# Side-chain substitutions in a minibinder against Entamoeba eS1

A binder for this site on the Entamoeba small ribosomal subunit protein eS1 faced a problem of mixed chemistry. Hydrophobic side chains from a helix, neighbouring strands and loops lay among lysines, arginines and acidic residues. Covering the nonpolar surface therefore meant also accommodating charged groups, which are costly to bury without a partner.

Target sequence: MATGKNKKYKAGNVKKGSKRKIAEPFSKKEWYNVKVPKNFKRRTVGQIVVNKTAGTRIASEQLKGRVVEVNLADLMENEKFGAYNYKFKCEDVNGKDCLMIFHGLKLTTDKLRSIVKKWCTLIETSVDVKTTDGHLIRIFCIGFTSRKSNQIKKTSYAKSAQIKKIRKIMNNLITKEAASRELTQFVDYLRENKLPKEIVAKCSKVFSMDNVYIRKVKILKAGKIDSLKLLDQHQDTSAPVEAAPVAEEKGEVVEA

Starting binder, 91 residues: GPYPIIRQLRRTTRNNEIQQGLAFIRLLLEIREDVRREEGRRDWRRVVRDLNRQMIDIIRDLIPIARRERRNPDSREVIRLLRRLRREIRN

Backbone model:
Amino acid sequence: MATGKNKKYKAGNVKKGSKRKIAEPFSKKEWYNVKVPKNFKRRTVGQIVVNKTAGTRIASEQLKGRVVEVNLADLMENEKFGAYNYKFKCEDVNGKDCLMIFHGLKLTTDKLRSIVKKWCTLIETSVDVKTTDGHLIRIFCIGFTSRKSNQIKKTSYAKSAQIKKIRKIMNNLITKEAASRELTQFVDYLRENKLPKEIVAKCSKVFSMDNVYIRKVKILKAGKIDSLKLLDQHQDTSAPVEAAPVAEEKGEVVEA
Amino acid sequence: GPYPIIRQLRRTTRNNEIQQGLAFIRLLLEIREDVRREEGRRDWRRVVRDLNRQMIDIIRDLIPIARRERRNPDSREVIRLLRRLRREIRN
Repeated sequence: MATGKNKKYKAGNVKKGSKRKIAEPFSKKEWYNVKVPKNFKRRTVGQIVVNKTAGTRIASEQLKGRVVEVNLADLMENEKFGAYNYKFKCEDVNGKDCLMIFHGLKLTTDKLRSIVKKWCTLIETSVDVKTTDGHLIRIFCIGFTSRKSNQIKKTSYAKSAQIKKIRKIMNNLITKEAASRELTQFVDYLRENKLPKEIVAKCSKVFSMDNVYIRKVKILKAGKIDSLKLLDQHQDTSAPVEAAPVAEEKGEVVEA
Repeated sequence: GPYPIIRQLRRTTRNNEIQQGLAFIRLLLEIREDVRREEGRRDWRRVVRDLNRQMIDIIRDLIPIARRERRNPDSREVIRLLRRLRREIRN
């Protein structure tokens, strides 16, 4: 046994400004890079500080399960994506890198506040969907009724039966798109901003809609992610993986 | 807190206008919680104040609707719960 268990402490070394080894809030720290999956443009989104492995305290175990939240505009290096915050959870540690997986998304509070308006009907729904790779997720959709372009009346209230029809349409479309994709593919599809437009188009046959958004996606049960699949999501290689379809950002276009 | 009161209100009346107003209030309460948790946000007090005013305005509009349900035997209880919710929003 080295003097390490003892030094100090010990009562020991609490001094002021002097070196201390036990129970010390300033024990040796390590910095780990927060790495996000390859489908985002910015791959390192920050750093996490933890106490170095010592005794029964293991640094990698302290990191696993930690969640960080990052604005999508930062992830894609494009301000047009600023309406969403993405959550990532540390699944494994590789060297000094925390390999994160997608853990959810939601509208920012500022965006959500901007779409809440008087004189309309609020329509919310949620649906639980299992992706093709086994993730059980809950998807929240929010939308507001709107005035037609030639409408003089200031209110646009939908009837109860119309609200039910609209929720049904929302649920069906969201289930269709999420159940046919793996989780990462669904998240990439959401960035294209096609789903809200399709919902508006279909719901407008029932009642004119505006400000339709996927409000939040939560992971209820994670699917199986083994180490090979995790590394594939984080793959940094000289191969043409960088040319794979990436959501439009800064005008970059995948080879399509 | 306000969420139990909202749940009681949703059980006490079937009025669609009141249910819709409660949905707006629940949404605004969720936004308020998120704003309070945002670290480094300097204008959070103003935003919370604005959210509270929005919710109180909604409650003010719901009280006359509850009174018009005179044949609802629980109309008085709905009004009491709406006033209690207003107090809870003000903290």

None of these binders was made or assayed, and all structures and binding effects were computed. Each candidate was built on the best design so far and compared with it. Substitutions refer to the binder, and residues numbered above 100 belong to the target.

Initially, the binder's second helix lay across target L112, V116, L122, I142 and F144, while its R26 and E30 paired with E124 and R215. The following loop met target T109 and D110, and the third helix rested against R113.

## Q20H and D34E

Given Q20H and D34E, the model expected essentially unaltered binding, and neither was kept. Histidine gave up the glutamine's hydrogen bond to the target L122 backbone, but bonded to T121 and reached Y157. The longer E34 preserved the salt bridge with target K106. These exchanges appeared roughly even.

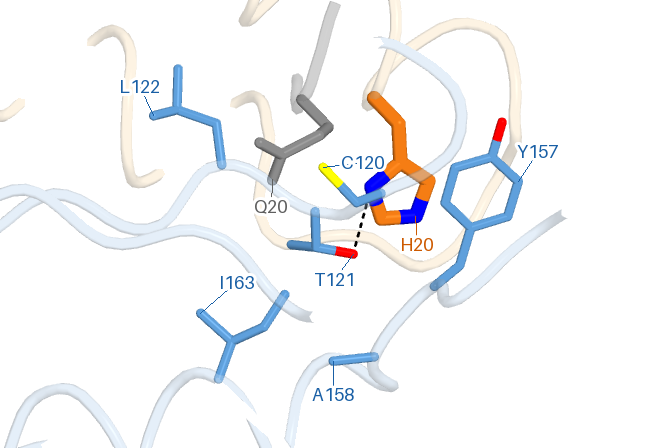
Q20H near target T121, L122 and Y157, with the old side chain in gray, the new one in orange and target residues in blue. In every panel, a dashed line is a polar contact in that particular model; the discussion ignores those that don't recur across predictions.

## R26K, R41N and Q54I

With R26K, R41N and Q54I, the binder was predicted to hold the target far less firmly. K26, although still positive, lost the salt bridge to target E124, and the short N41 reproduced neither the hydrogen bond to T109 nor the salt bridge to D110. I54 touched K118, but the pose shifted and binder L27 left L122 and I142. The arginines may have helped hold the binder in register.

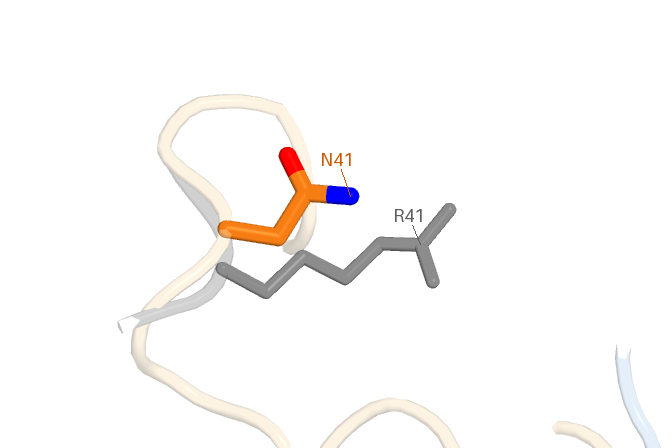
R41N, with the old binder laid onto the new pose and no target residue close enough to draw.

## Q20L and R46W

The variant carrying Q20L and R46W seemed likely to bind much less tightly. Leucine could not make the side-chain hydrogen bond to the target L122 backbone, while tryptophan replaced a positive charge near R113 with a bulky ring. No reliable binding arrangement emerged, leaving the cause unresolved.

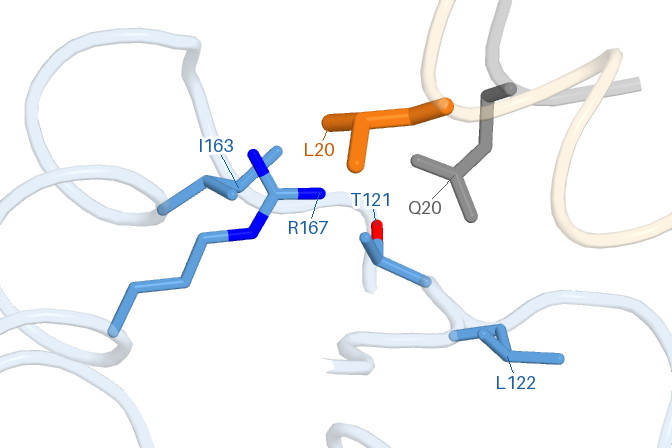
Q20L near target T121, L122, I163 and R167.

## R26M, E38W and R41Q

Applied to this binder, R26M, E38W and R41Q were predicted to be highly detrimental. They removed the charges paired with target E124 and D110, along with the carboxylate that hydrogen-bonded to T109. The complex could not be modelled with confidence, so their separate costs remained unknown.

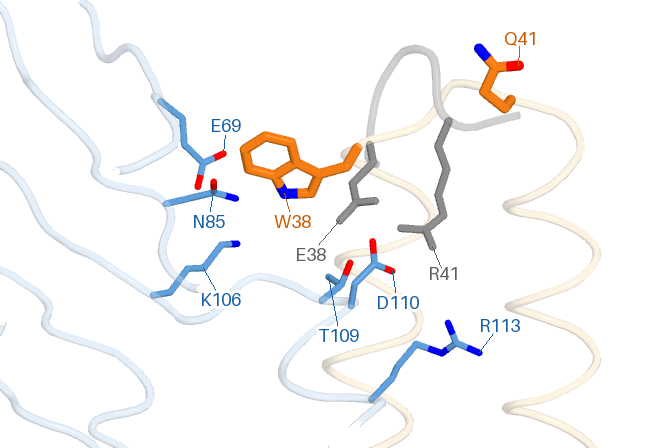
E38W and R41Q near target T109, D110 and R113, with the variant laid onto the earlier design's pose.

## N16Y, E38F and V47D

When N16Y, E38F and V47D were introduced, predicted binding weakened sharply. Y16 gained hydrogen bonds to target T121 and the A158 backbone, and D47 traded nonpolar contact with R113 for a salt bridge. F38, however, lost the hydrogen bond and packing at T109 and only grazed target E69. The new polar contacts apparently did not repay the losses.

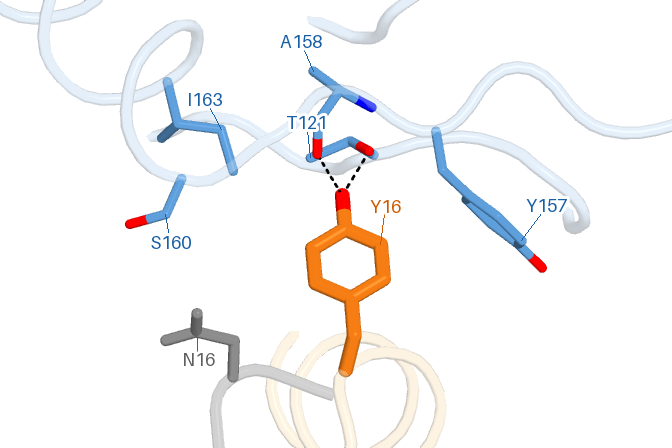
N16Y near target T121, Y157 and A158.

## E38D and Q54H

Given E38D and Q54H, the model expected diminished binding. H54 gained contact with target K118, but D38 no longer engaged the target. Binder R41 also lost its hydrogen bond to T109, and D34 its salt bridge to K106. Aspartate has glutamate's charge but is one methylene shorter, which suggested that reach mattered at position 38.

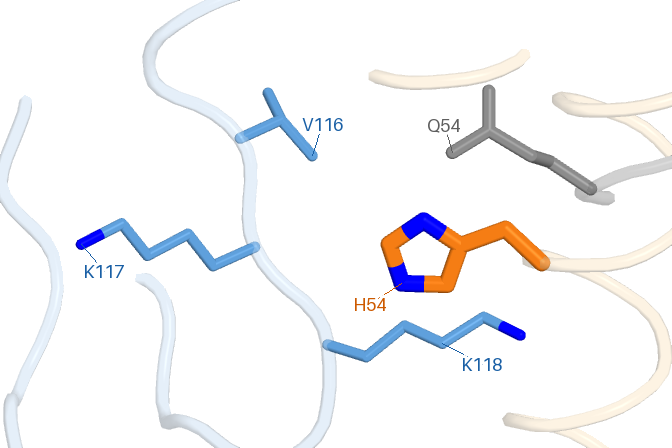
Q54H near target V116, K117 and K118.

## I6L, Q20H and R46G

With I6L, Q20H and R46G, the modelled binder held the target about as firmly, and the starting design was retained. Position 6 stayed clear of the interface, and H20 again lay against target T121 and Y157. Glycine removed a possible repulsion between binder R46 and target R113, with no net benefit evident.

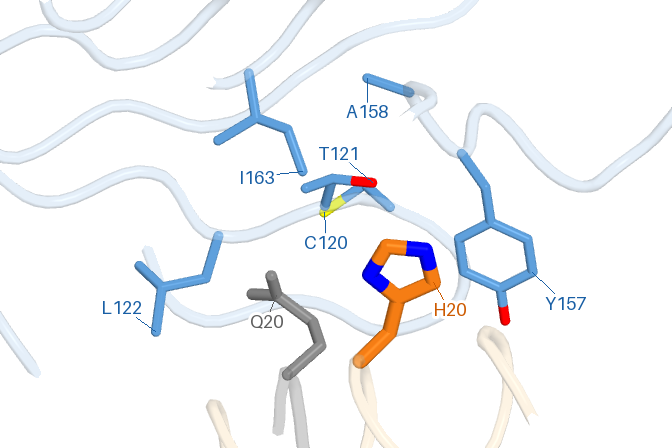
Q20H beside target T121, L122 and Y157.

## Q20H and I58M

The variant carrying Q20H and I58M was predicted to bind more tightly and became the best design so far. H20 packed against target T121 and Y157, while M58 reached K118, which isoleucine had not engaged. Flexible methionine plausibly suited the lysine's hydrocarbon stem. Binder F24 also moved from L122 and F144 toward K118. Earlier candidates containing Q20H had shown no gain, but I58M was never tried alone, so the improvement belonged to the pair.

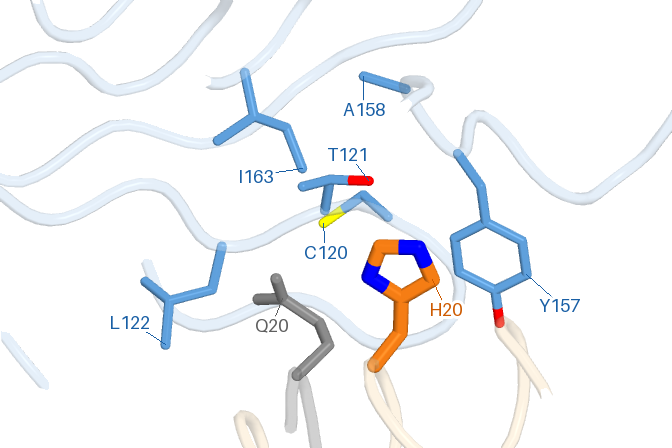
Q20H among target C120, T121, L122 and Y157.

## V35L and L51G

Applied to the new design, V35L and L51G were predicted to be strongly detrimental, and no dependable pose was found. Leucine added bulk where valine had fitted against target T109. Glycine removed the side chain resting on R113 and may also have loosened the third helix. Either could have been responsible.

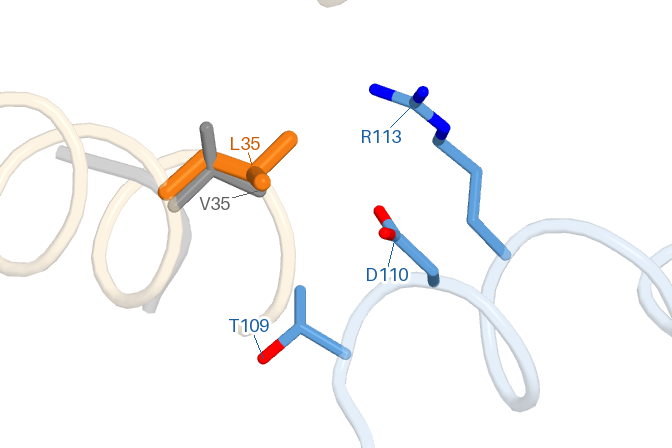
V35L near target T109, D110 and R113.

## L28M, D57R and M58W

When L28M, D57R and M58W were introduced, computed binding was essentially unchanged, and none was adopted. The large ring of W58 spread over target V116, K117 and K118, and binder F24 returned to L122 and F144. M28 lost the leucine's contact with V116, and R57 found no partner. Packing seemed to have been merely redistributed.

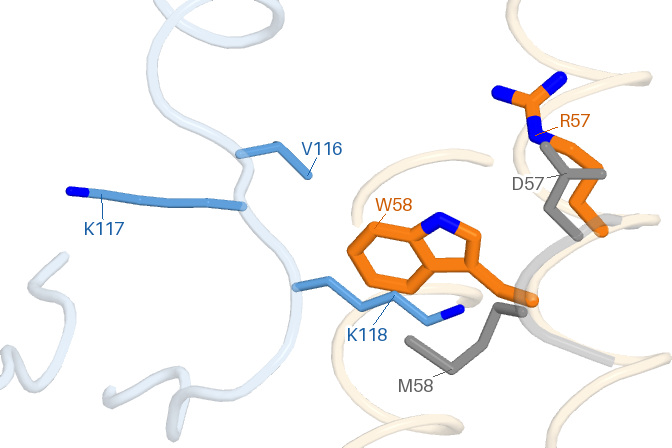
M58W and D57R near target V116, K117 and K118.

## L27K and D61V

Given L27K and D61V, the model expected greatly diminished binding. K27 formed a salt bridge with target E124, but abandoned V116 and I142 and brought a positive charge close to R215. V61 lost the aspartate's salt bridge to K118 and its contact with W119. A charge on the hydrophobic patch and the loss of an ion pair were both plausible costs.

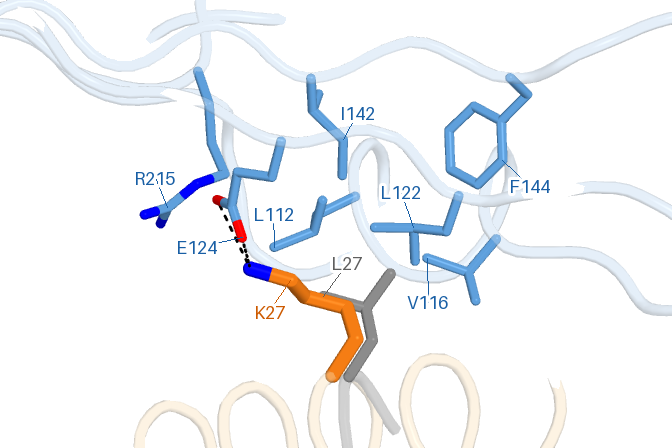
L27K near target V116, L122, E124, I142 and R215.

## V35S, V47W and M58Q

With V35S, V47W and M58Q, the predicted hold on the target was much weaker. The small, polar S35 scarcely reached target T109, whereas W47 covered T109, D110 and R113, and Q58 still lay against K118. Lost valine packing or crowding by tryptophan may have contributed, but the contacts did not clearly explain so large a decline.

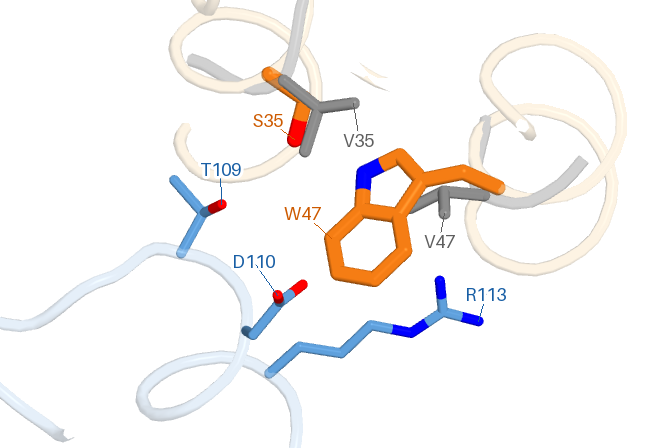
V47W and V35S near target T109, D110 and R113.

## N16R, A23N and F24M

The variant carrying N16R, A23N and F24M was expected to bind more tightly, and all three were carried forward. The long R16 hydrogen-bonded to the target A158 backbone, while N23, like alanine, only brushed L122. F24 had lain against V116, K117 and K118, whereas M24 kept V116 and settled against C120, L122 and F144, a more hydrophobic setting that plausibly suited it. Binder Q54 also gained a hydrogen bond to the V116 backbone, and D57 a salt bridge with K118. No single substitution could be credited.

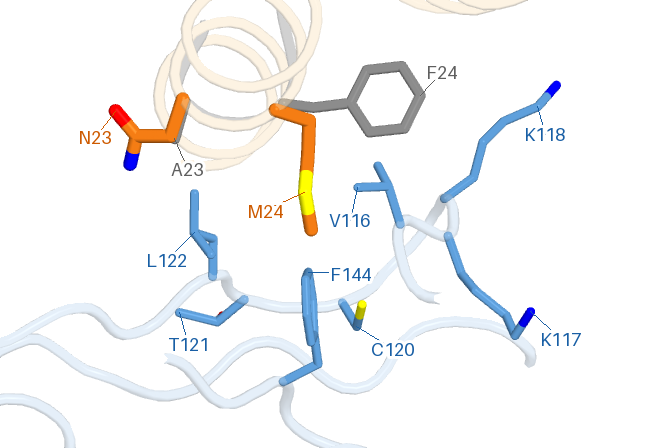
F24M and A23N near target V116, C120, L122 and F144.

## E17A and R60N

Applied to this design, E17A and R60N were predicted to be neutral and were not kept. Alanine still touched target Y157, suggesting that this contact did not need a carboxylate. N60 removed a positive charge near K118, but binder Q54 lost its hydrogen bond to V116, perhaps offsetting any relief.

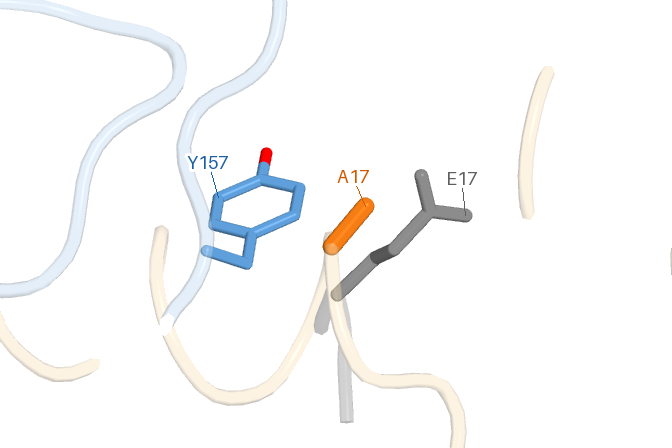
E17A beside target Y157.

## L28I, I31A and E38L

When L28I, I31A and E38L were introduced, modelled binding weakened severely. I28 still packed against target V116, but A31 was too small to replace isoleucine across T109, L112 and R113. L38 could not hydrogen-bond to T109, and binder R41 lost its bond there too. Stripping both packing and polar contacts from this target helix probably accounted for the decline.

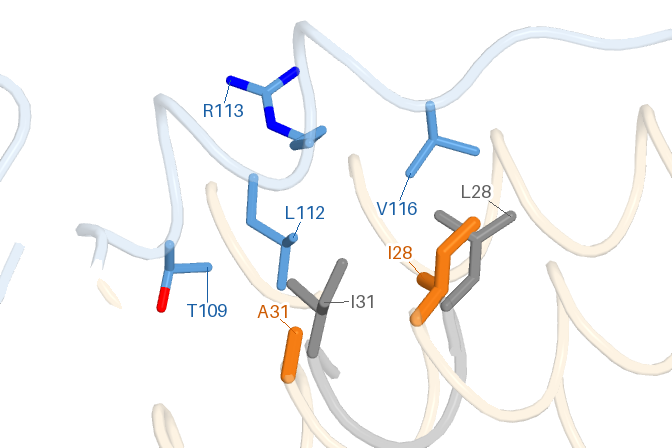
I31A and L28I near target T109, L112, R113 and V116.

## L27F, Q54K and R60N

Given L27F, Q54K and R60N, the model expected little change in binding, and the best design so far stood. F27 extended the leucine's contacts to target L112, I142 and R215, but binder E30 lost its salt bridge with R215, possibly cancelling the gain. K54 preserved the hydrogen bond to the V116 backbone, and N60 again made no lasting contact.

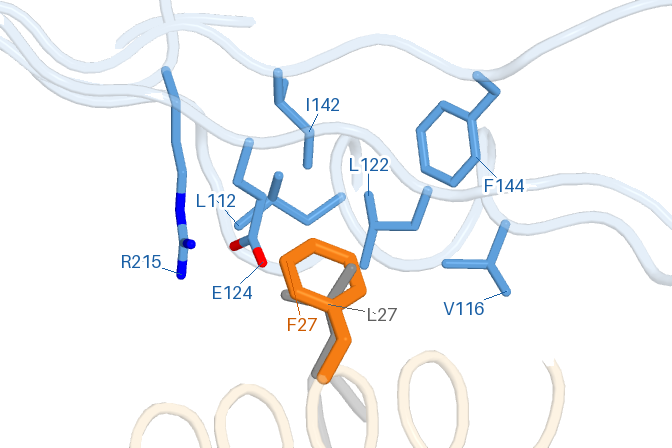
L27F among target L112, V116, L122, I142 and R215.

## L27F, D34A and E38K

With L27F, D34A and E38K, the binder was predicted to hold the target far less firmly. A34 lost only a marginal contact, but K38 reversed the charge and gave up the hydrogen bond to target T109. The pose shifted, F27 left V116 and L122, and the E30 salt bridge to R215 disappeared. Since L27F had been tolerated in other company, losing two acidic residues near a basic surface was the likelier cause.

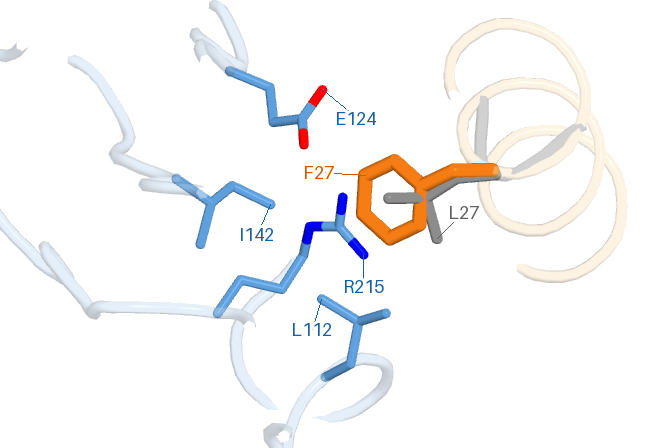
L27F near target L112, E124, I142 and R215, with the old binder laid onto the new pose.

## Requirements of the site

The best design overall combined N16R, Q20H, A23N, F24M and I58M. It was predicted to bind better than the starting design, with a confidently modelled interface.

Final sequence: GPYPIIRQLRRTTRNREIQHGLNMIRLLLEIREDVRREEGRRDWRRVVRDLNRQMIDMIRDLIPIARRERRNPDSREVIRLLRRLRREIRN

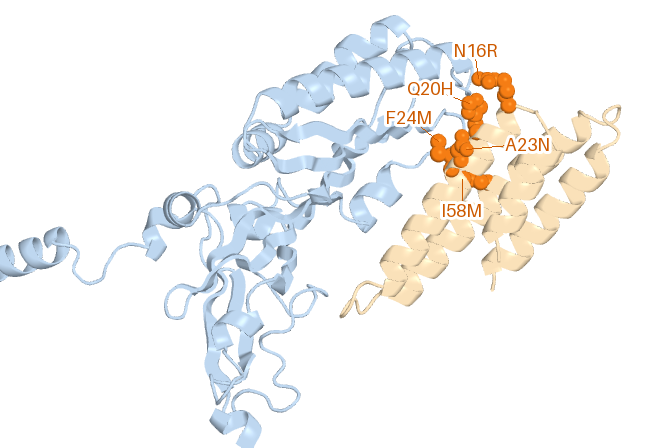
The whole final complex, with the target in pale blue, the binder in pale orange and side chains that differ from the start as orange spheres.

The predictions favored a hydrophobic centre, with binder M24, L27 and I31 covering target L112, V116, C120, L122 and F144. Beside it, the compact V35 and V47, together with L51, rested against target T109 and R113. At the margins, the favored design placed H20 against target T121 and Y157, R16 at the A158 backbone, and M58 along K118, with binder D57 and D61 answering that lysine's charge.

The predictions also favored keeping binder E38 and R41 at target T109 and D110, and R26 and E30 opposite E124 and R215. Every candidate that replaced E38 fared worse, even with aspartate, as did those replacing R26 or R41. Binder positions 6, 17 and 60 appeared more permissive.

Because substitutions always came in groups, these preferences remained inferences. The computed outcomes argued against a charge at binder position 27, very small side chains at 31 or 51, replacing the valines at 35 or 47, and trading the polar contacts around target T109 for hydrophobic bulk.